Side-chain replacements in a minibinder against 6-carboxy-5,6,7,8-tetrahydropterin synthase

The target is 6-carboxy-5,6,7,8-tetrahydropterin synthase from Liquorilactobacillus.

Target sequence: MANLVFSYRIKSFFNASHAIRWDSGIGQRHSHTWEVNCEFRSQQGQTVVFKDLEDKLNNIFQKFSGSFLNQLEYFQEINPTVENVAVWLYKLVTPAVETLKVRLIRLEVAESPTRSYCISVVD

Starting binder sequence: SNLSPEEYEQVKKELNWYSYHSKNLALQIVDRLKENGGSEEGDPELQQLMQLNEEYFDKIFEYWQQMQ

Predicted starting complex, target first:
């Protein structure tokens, strides 16, 4: 019998713009509707309500909609590449869900309908 | 930046004004995307919101560059 592993997956959005810094100077501004897929596992196998996870994520992402990411303190010295945005979001989501006794095990940031940057947590 | 202090404060006010309104547009965009399952197809009002917010993002970027 296979060992079953269950997780919770939630798709969230925020709409923001950014520009990449190059040695030659600031690059072109691009905007995205940043699609973020978060996957959670309950720490003890307990049932988790999707609404509670969604509320935590919405609270985070609504703060950043309409932002030019380069203005954010985090991105003053860190280039707002898709990879660095993913790491930034990981750092925001992980503590926000601690009270729900879940662990963020995967975070995906879609750069386009066909390309995503993925972070997986390894035990 | 090449801006005088007075010019800097005026540019900052413009940046803040566009940032405030871009946030309102972006929240509406996200709300409609959630209702549509993540797609803008077949929702011309959503497409208009996205186009308008592009104009606001352009202004934000322009003013931010002047302050650099």
């Amino acid at each position: 019998m296979a060992n079953l592993v269950f997780s919770y997956r939630i798709k969230s959005f925020f709409n923001a713009s950014h520009a990449i810094r190059w040695d030659s100077g600031i690059g072109q501004r691009h905007s995205h509707t940043w699609e973020v897929n978060c996957e959670f596992r309950s720490q003890q196998g307990q049932t988790v309500v999707f609404k509670d996870l969604e509320d935590k994520l919405n609270n985070i992402f609504q703060k950043f909609s309409g932002s030019f990411l380069n203005q954010l303190e985090y991105f003053q010295e860190i280039n707002p590449t898709v990879e660095n945005v993913a790491v930034w979001l990981y750092k925001l989501v992980t503590p926000a869900v601690e009270t729900l006794k879940v662990r963020l095990i995967r975070l995906e940031v879609a750069e386009s309908p066909t390309r995503s940057y993925c972070i997986s947590v390894v035990d | 930046s090449n801006l005088s202090p007075e010019e800097y404060e005026q540019v900052k006010k413009e940046l803040n004004w566009y940032s405030y309104h871009s946030k309102n547009l972006a929240l509406q965009i996200v709300d409609r995307l959630k209702e549509n399952g993540g797609s803008e197809e077949g929702d011309p009002e959503l497409q208009q919101l996205m186009q308008l917010n592009e104009e606001y993002f352009d202004k934000i970027f322009e003013y931010w560059q002047q302050m650099q």

Every structure and outcome described here reflects how a computational model sees the interface, and none comes from an experiment.

The first round makes the binder replacements Ala26→Leu, Leu27→Glu and Leu33→Tyr, which the calculation strongly disfavors relative to the start. All lie in helix 1. Leu26 keeps alanine's contact with target Asn15 but loses Ser65, while Glu27 and Tyr33 give up the packing against target Gln62 and Thr33. This thinner packing may explain the result.

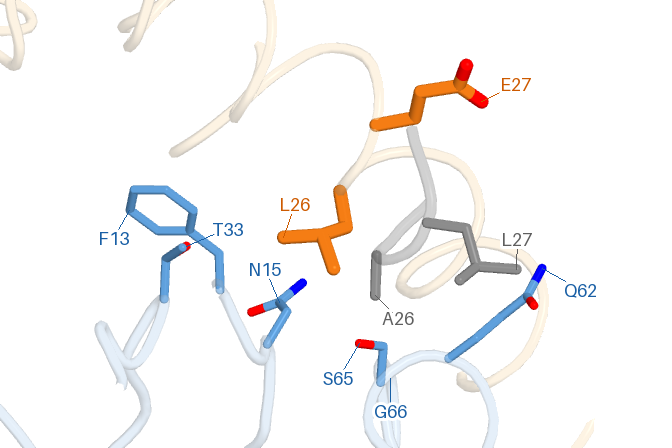
Ala26→Leu and Leu27→Glu near target Asn15, Gln62 and Ser65, with old side chains gray, new ones orange and target residues blue. Throughout, dashed lines are the polar contacts of just the one model drawn; some don't hold up in repeat predictions, and the text doesn't count them.

Ala26→Ser with Val30→Tyr, again made from the start, is disfavored. Ser26 adds hydrogen bonds to target Asn15 and the Gly66 backbone. Tyr30 leaves target Phe14 and reaches Asn58, while binder Lys34 loses target Phe13 and Asn58, suggesting that the large ring displaces a useful neighbor.

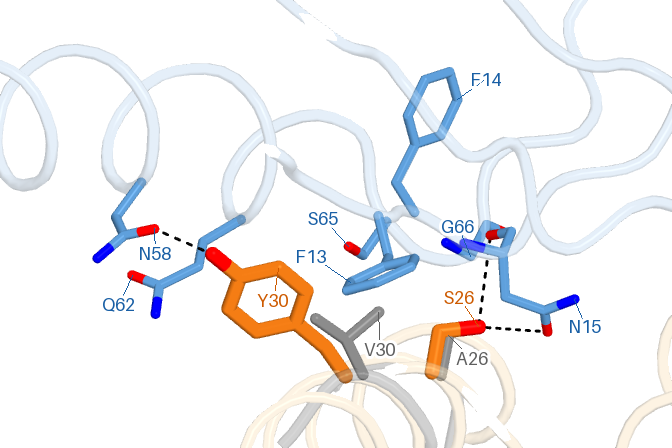
Val30→Tyr and Ala26→Ser with target Phe13, Asn15, Asn58 and Gly66.

The calculation strongly disfavors the next pair, Leu15→Tyr and Phe57→Tyr. In helix 2, Phe57 lies against target Asn15, Ala16, Ser17, Arg29, Ser31 and Gly66, whereas Tyr57 meets target Thr33, Glu35 and Pro113. Binder position 15 also leaves target Gln71, so the whole binder appears to shift.

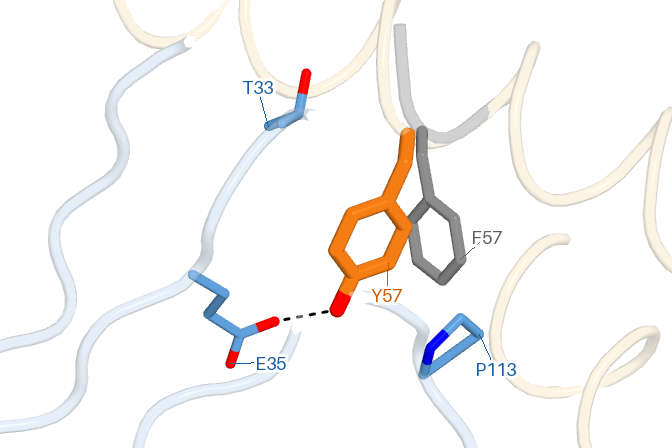
Phe57→Tyr near target Thr33, Glu35 and Pro113, with the old binder overlaid on the new pose.

Round four combines Lys23→Arg, Leu33→Asn and Glu54→Arg and is strongly disfavored. The binder can no longer be placed reliably. Its Glu54 ordinarily forms a salt bridge with target Arg29, so repulsion between arginines is one plausible cause.

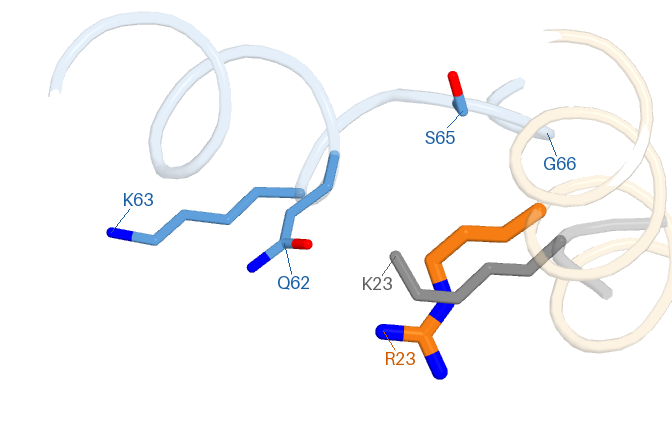
Lys23→Arg overlaid on the earlier pose, beside target Gln62 and Lys63.

Ala26→Gly together with Val30→Asn is favored by the calculation. Gly26 trades side-chain packing for a backbone hydrogen bond to target Ser65, and position 30 moves from target Phe13 and Phe14 to Ser65. Binder Ser19 gains a hydrogen bond to target Gln71 as binder Leu15 loses its packing there. Removing the methyl group may let helix 1 settle closer, although neither replacement is tested alone. Both are carried forward in the best design so far.

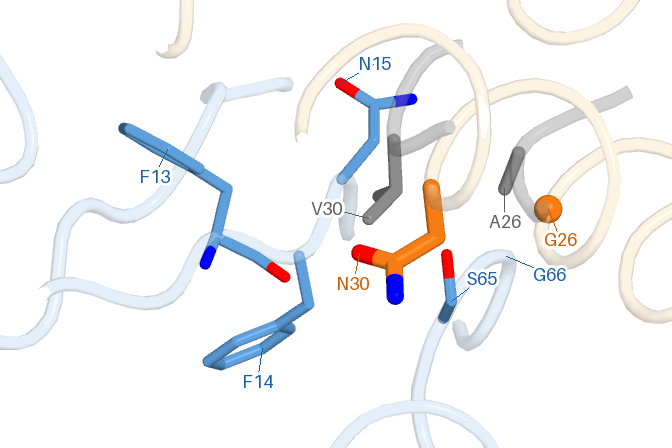
Val30→Asn and Ala26→Gly with target Phe13, Phe14 and Ser65.

Against this new design, Ile29→Ser with Trp64→Met is disfavored. Ser29 lacks isoleucine's contact with target Asn15. Met64 keeps target Phe68 and picks up Gln71 but releases Ile26 and Asn70, so both smaller side chains seem to cover less of the surface.

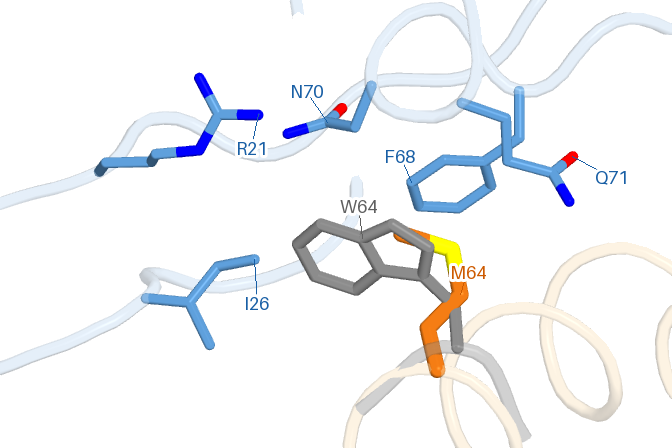
Trp64→Met among target Ile26, Phe68, Asn70 and Gln71.

In round seven, Gly26→Ser, Leu27→Tyr and Phe57→Glu are strongly disfavored. Ser26 loses the backbone hydrogen bond to target Ser65, while Tyr27 stays on target Gln62. Glu57 forms a salt bridge with target Arg29 but abandons Ala16, Gly66 and Ser67. A charge pair is probably a poor substitute for the ring's broad packing.

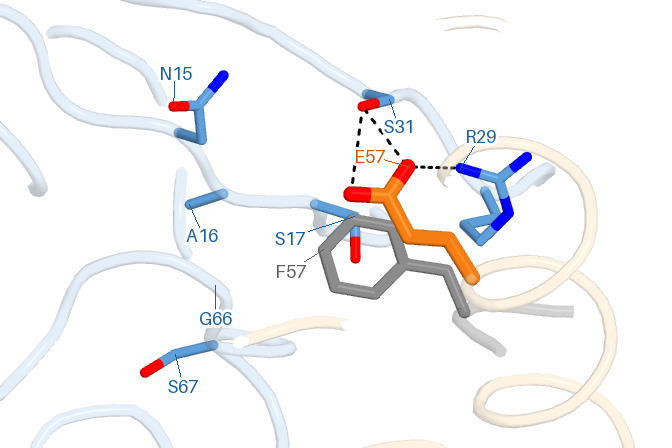
Phe57→Glu with target Ala16, Ser17, Arg29 and Ser31.

The calculation favors the combination of Leu27→Ala, Asn53→Gln and Phe57→Trp. Trp57 covers much the same patch as phenylalanine and adds hydrogen bonds to target Ser17 and the backbone of Gly66 and Ser67. An indole, with its broad face and polar NH, plausibly suits this polar surface. Ala27 exchanges packing on target Gln62 for a backbone hydrogen bond, and position 53 remains marginal. Binder Asn30 now hydrogen-bonds to target Ser65 and the Phe13 backbone, and binder Asp31 to target Gln62, although Gly26 loses its bond. The credit cannot be divided, and all three replacements enter the best design so far.

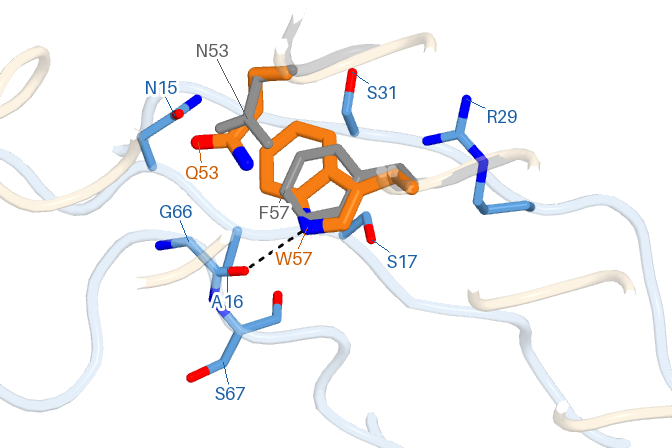
Phe57→Trp and Asn53→Gln with target Ser17, Arg29, Gly66 and Ser67.

Ala27→Phe with Glu54→Asp is disfavored. Asp54 preserves the bonds to target Arg29 and Ser31, but Phe27 rests against target Gln62 without alanine's backbone hydrogen bond. Binder Ile29 and Asn30 also lose contacts, which may reflect a disturbed helix 1.

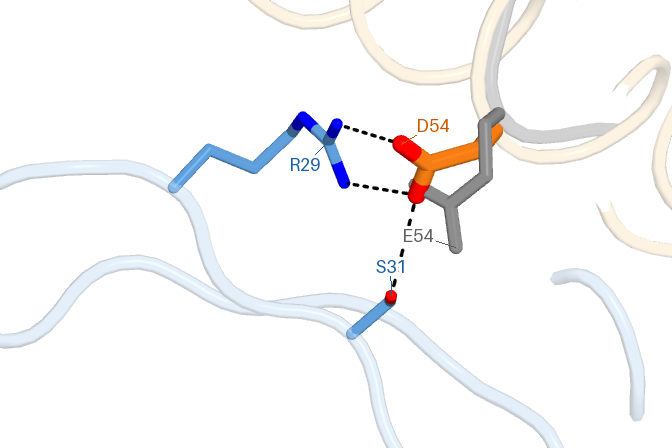
Glu54→Asp beside target Arg29 and Ser31.

Round ten introduces Lys23→Trp, Ile29→Asn and Gly38→Ser, a set the calculation strongly disfavors. Beforehand, Lys23 and the loop residue Gly38 only graze the target, while Ile29 lies against target Asn15. No dependable arrangement emerges for the variant, so contacts cannot identify the cause.

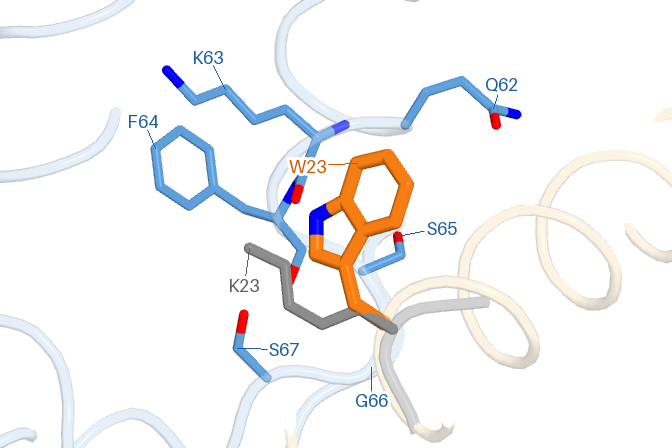
Lys23→Trp overlaid on the earlier pose, near target Lys63, Ser65 and Gly66.

Leu15→Met, Gly26→Leu and Gly38→Glu are strongly disfavored as well, and the binder's position becomes uncertain. All three original residues touch the target only lightly. Gly26, however, lies by target Ser65 and Gly66, where leucine may be too bulky.

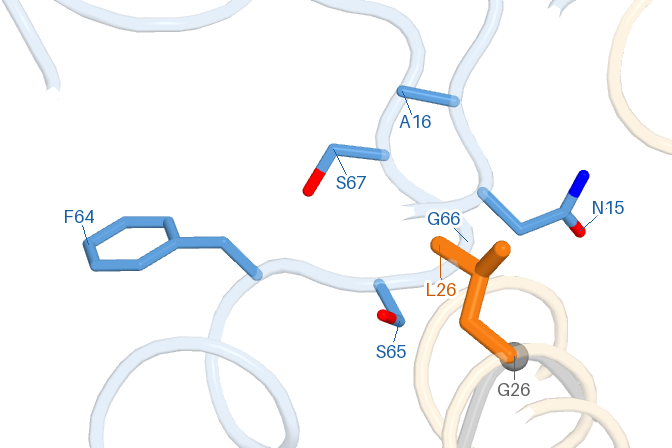
Gly26→Leu overlaid on the earlier pose, near target Asn15, Ser65 and Gly66.

With Ala27→Gly, Ile29→Thr and Asn30→Gln, the design is strongly disfavored and has no reliable placement. The original residues engage target Gln62, Asn15, Phe13 and Ser65. Glycine and threonine may weaken the helix, and the longer glutamine may miss asparagine's hydrogen bonds.

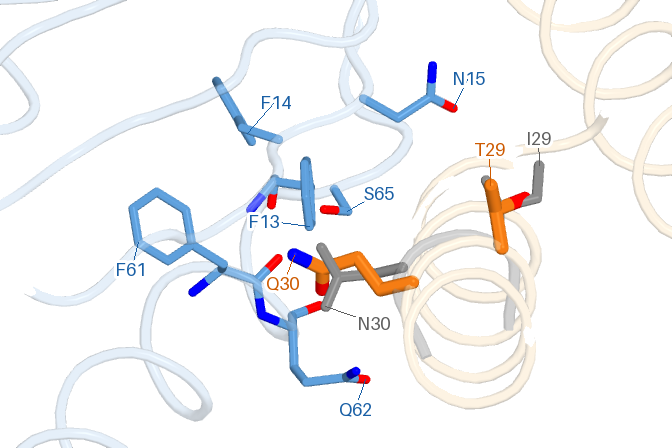
Asn30→Gln and Ile29→Thr overlaid on the earlier pose, near target Phe13, Asn15 and Ser65.

The calculation strongly disfavors Gly38→Met paired with Glu54→Tyr. Met38 gains packing on target Phe13, but Tyr54 merely rests on target Ser31, without the hydrogen bond or the salt bridge to Arg29. The missing charge probably matters, as may the hydrogen bonds lost by binder Asn30.

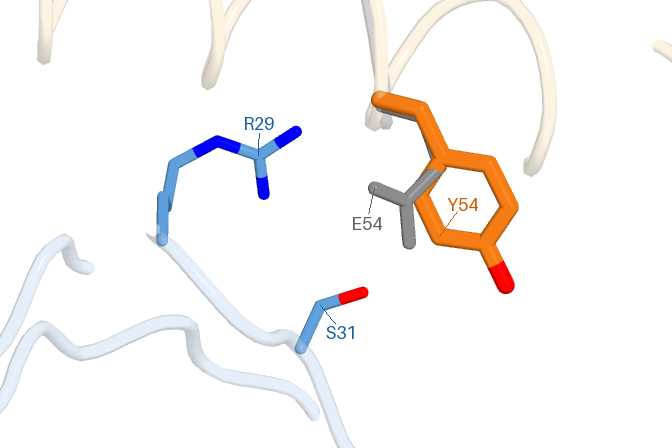
Glu54→Tyr beside target Arg29 and Ser31.

Round fourteen, Lys23→Gln with Gly26→Ser, is disfavored. Both positions go from glancing contact to hydrogen bonding, Gln23 with the backbone of target Lys63 and Ser26 with target Asn15, Ser65 and Gly66. Yet binder Ile29, Asp31 and Trp57 all lose interactions, so the local gains may come at the expense of the wider fit.

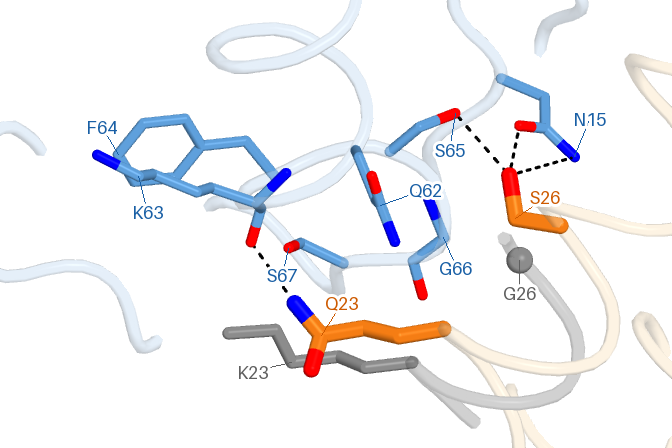
Lys23→Gln and Gly26→Ser with target Asn15, Lys63, Ser65 and Gly66.

Next come Lys23→Glu, Ile29→Tyr and Gly37→Leu, which are strongly disfavored. They reverse a charge near target Lys63, enlarge the residue on target Asn15 and remove a loop glycine near target Phe13. The modelled complex is too uncertain to separate these effects.

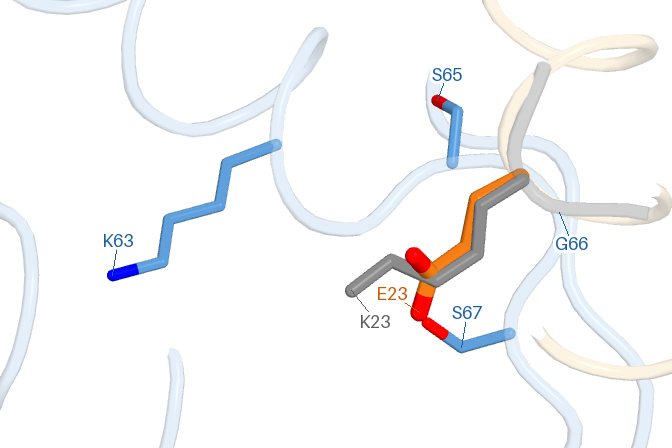
Lys23→Glu overlaid on the earlier pose, near target Lys63 and Ser65.

Combining Gly38→Tyr, Glu54→Tyr and Trp57→Met gives a strongly disfavored design. Tyr38 reaches target Asn58, and Tyr54 hydrogen-bonds to target Thr33 but forfeits the salt bridge to Arg29. Met57 retains only part of tryptophan's packing and none of its hydrogen bonds. The new contacts apparently cannot repay the losses around target Arg29.

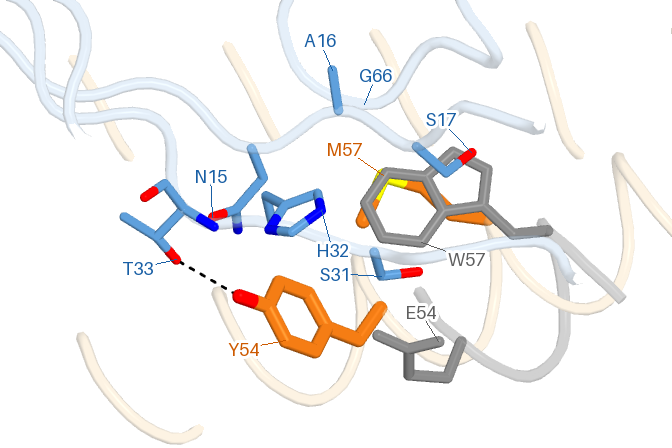
Trp57→Met and Glu54→Tyr with target Asn15, Ser17, Ser31 and Thr33.

Leu15→Lys with Asp58→Ser is strongly disfavored by the calculation. Position 15 loses only a faint contact with target Gln71, whereas Ser58 cannot keep aspartate's salt bridge to target Arg29. The latter seems the likelier cause, though binder Ile29 and Asn30 lose contacts too.

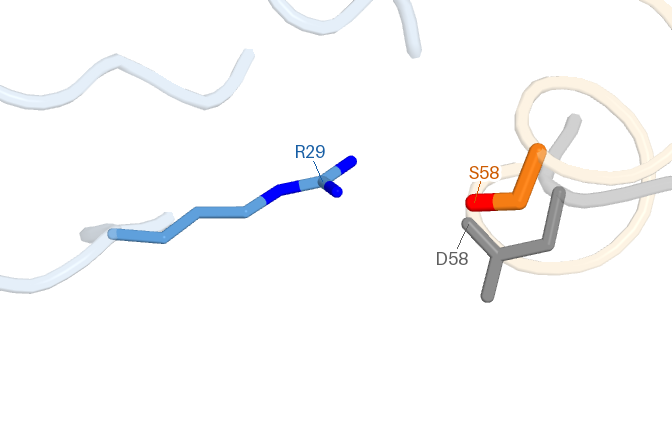
Asp58→Ser beside target Arg29, with the old binder overlaid on the new pose.

In round eighteen, the calculation strongly disfavors Ser19→Gly with Asp31→Asn. Asn31 still hydrogen-bonds to target Gln62, but Gly19 loses serine's bond to target Gln71 and may loosen helix 1. These modest contact changes do not fully explain so large an effect.

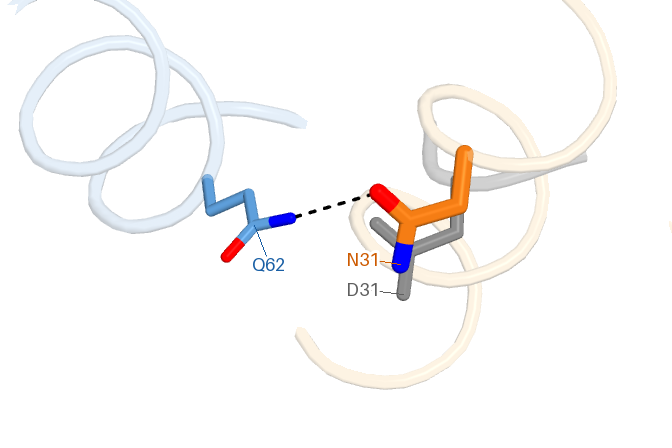
Asp31→Asn beside target Gln62.

Leu33→Phe and Phe61→Ile together are strongly disfavored. Leu33 sits against target Phe13 and Thr33, and binder Phe61 against target Ala19, Ile26, Arg29 and Phe68. Neither new residue holds a lasting contact, which suggests that shape matters here as well as hydrophobicity.

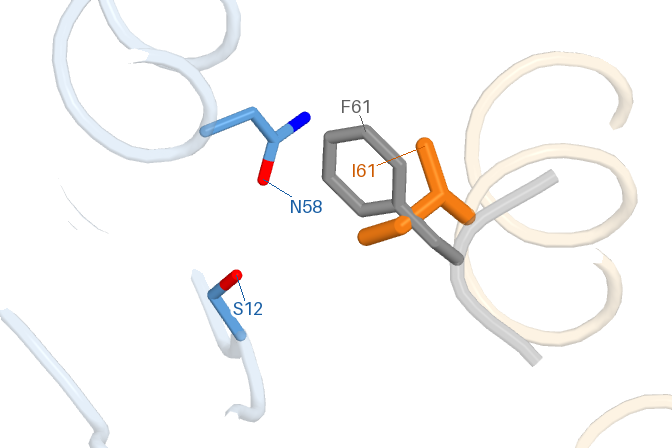
Phe61→Ile with target Ser12 and Asn58, the old binder overlaid on the new pose.

The best design overall comes from round eight and carries Ala26→Gly, Leu27→Ala, Val30→Asn, Asn53→Gln and Phe57→Trp. The calculation strongly favors it over the start and predicts its interface with confidence.

Final binder sequence: SNLSPEEYEQVKKELNWYSYHSKNLGAQINDRLKENGGSEEGDPELQQLMQLQEEYWDKIFEYWQQMQ

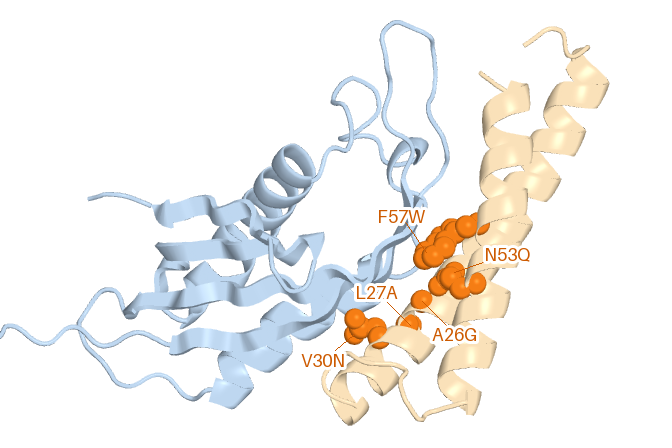
The final complex, with the target pale blue, the binder pale orange and side chains that differ from the start as orange spheres.

On helix 2, the predictions favor aromatic residues accompanied by acids. Tryptophan at 57 both packs and hydrogen-bonds around target Ser17 and Gly66, while binder Ile60, Phe61 and Trp64 cover the hydrophobic patch around target Phe68. Binder Glu54 and Asp58 pair with target Arg29, and every variant lacking either negative charge is strongly disfavored.

On helix 1, the predictions favor small residues at 26 and 27, polar side chains at 19, 22, 30, 31 and 34 for hydrogen bonding, and aliphatic ones at 29 and 33 against target Asn15, Phe13 and Thr33. They argue against enlarging Gly26 or Ala27, shrinking the aromatics of helix 2, or gaining local hydrogen bonds at the cost of neighboring contacts. Because every round changes several residues, these preferences for individual positions remain inferences.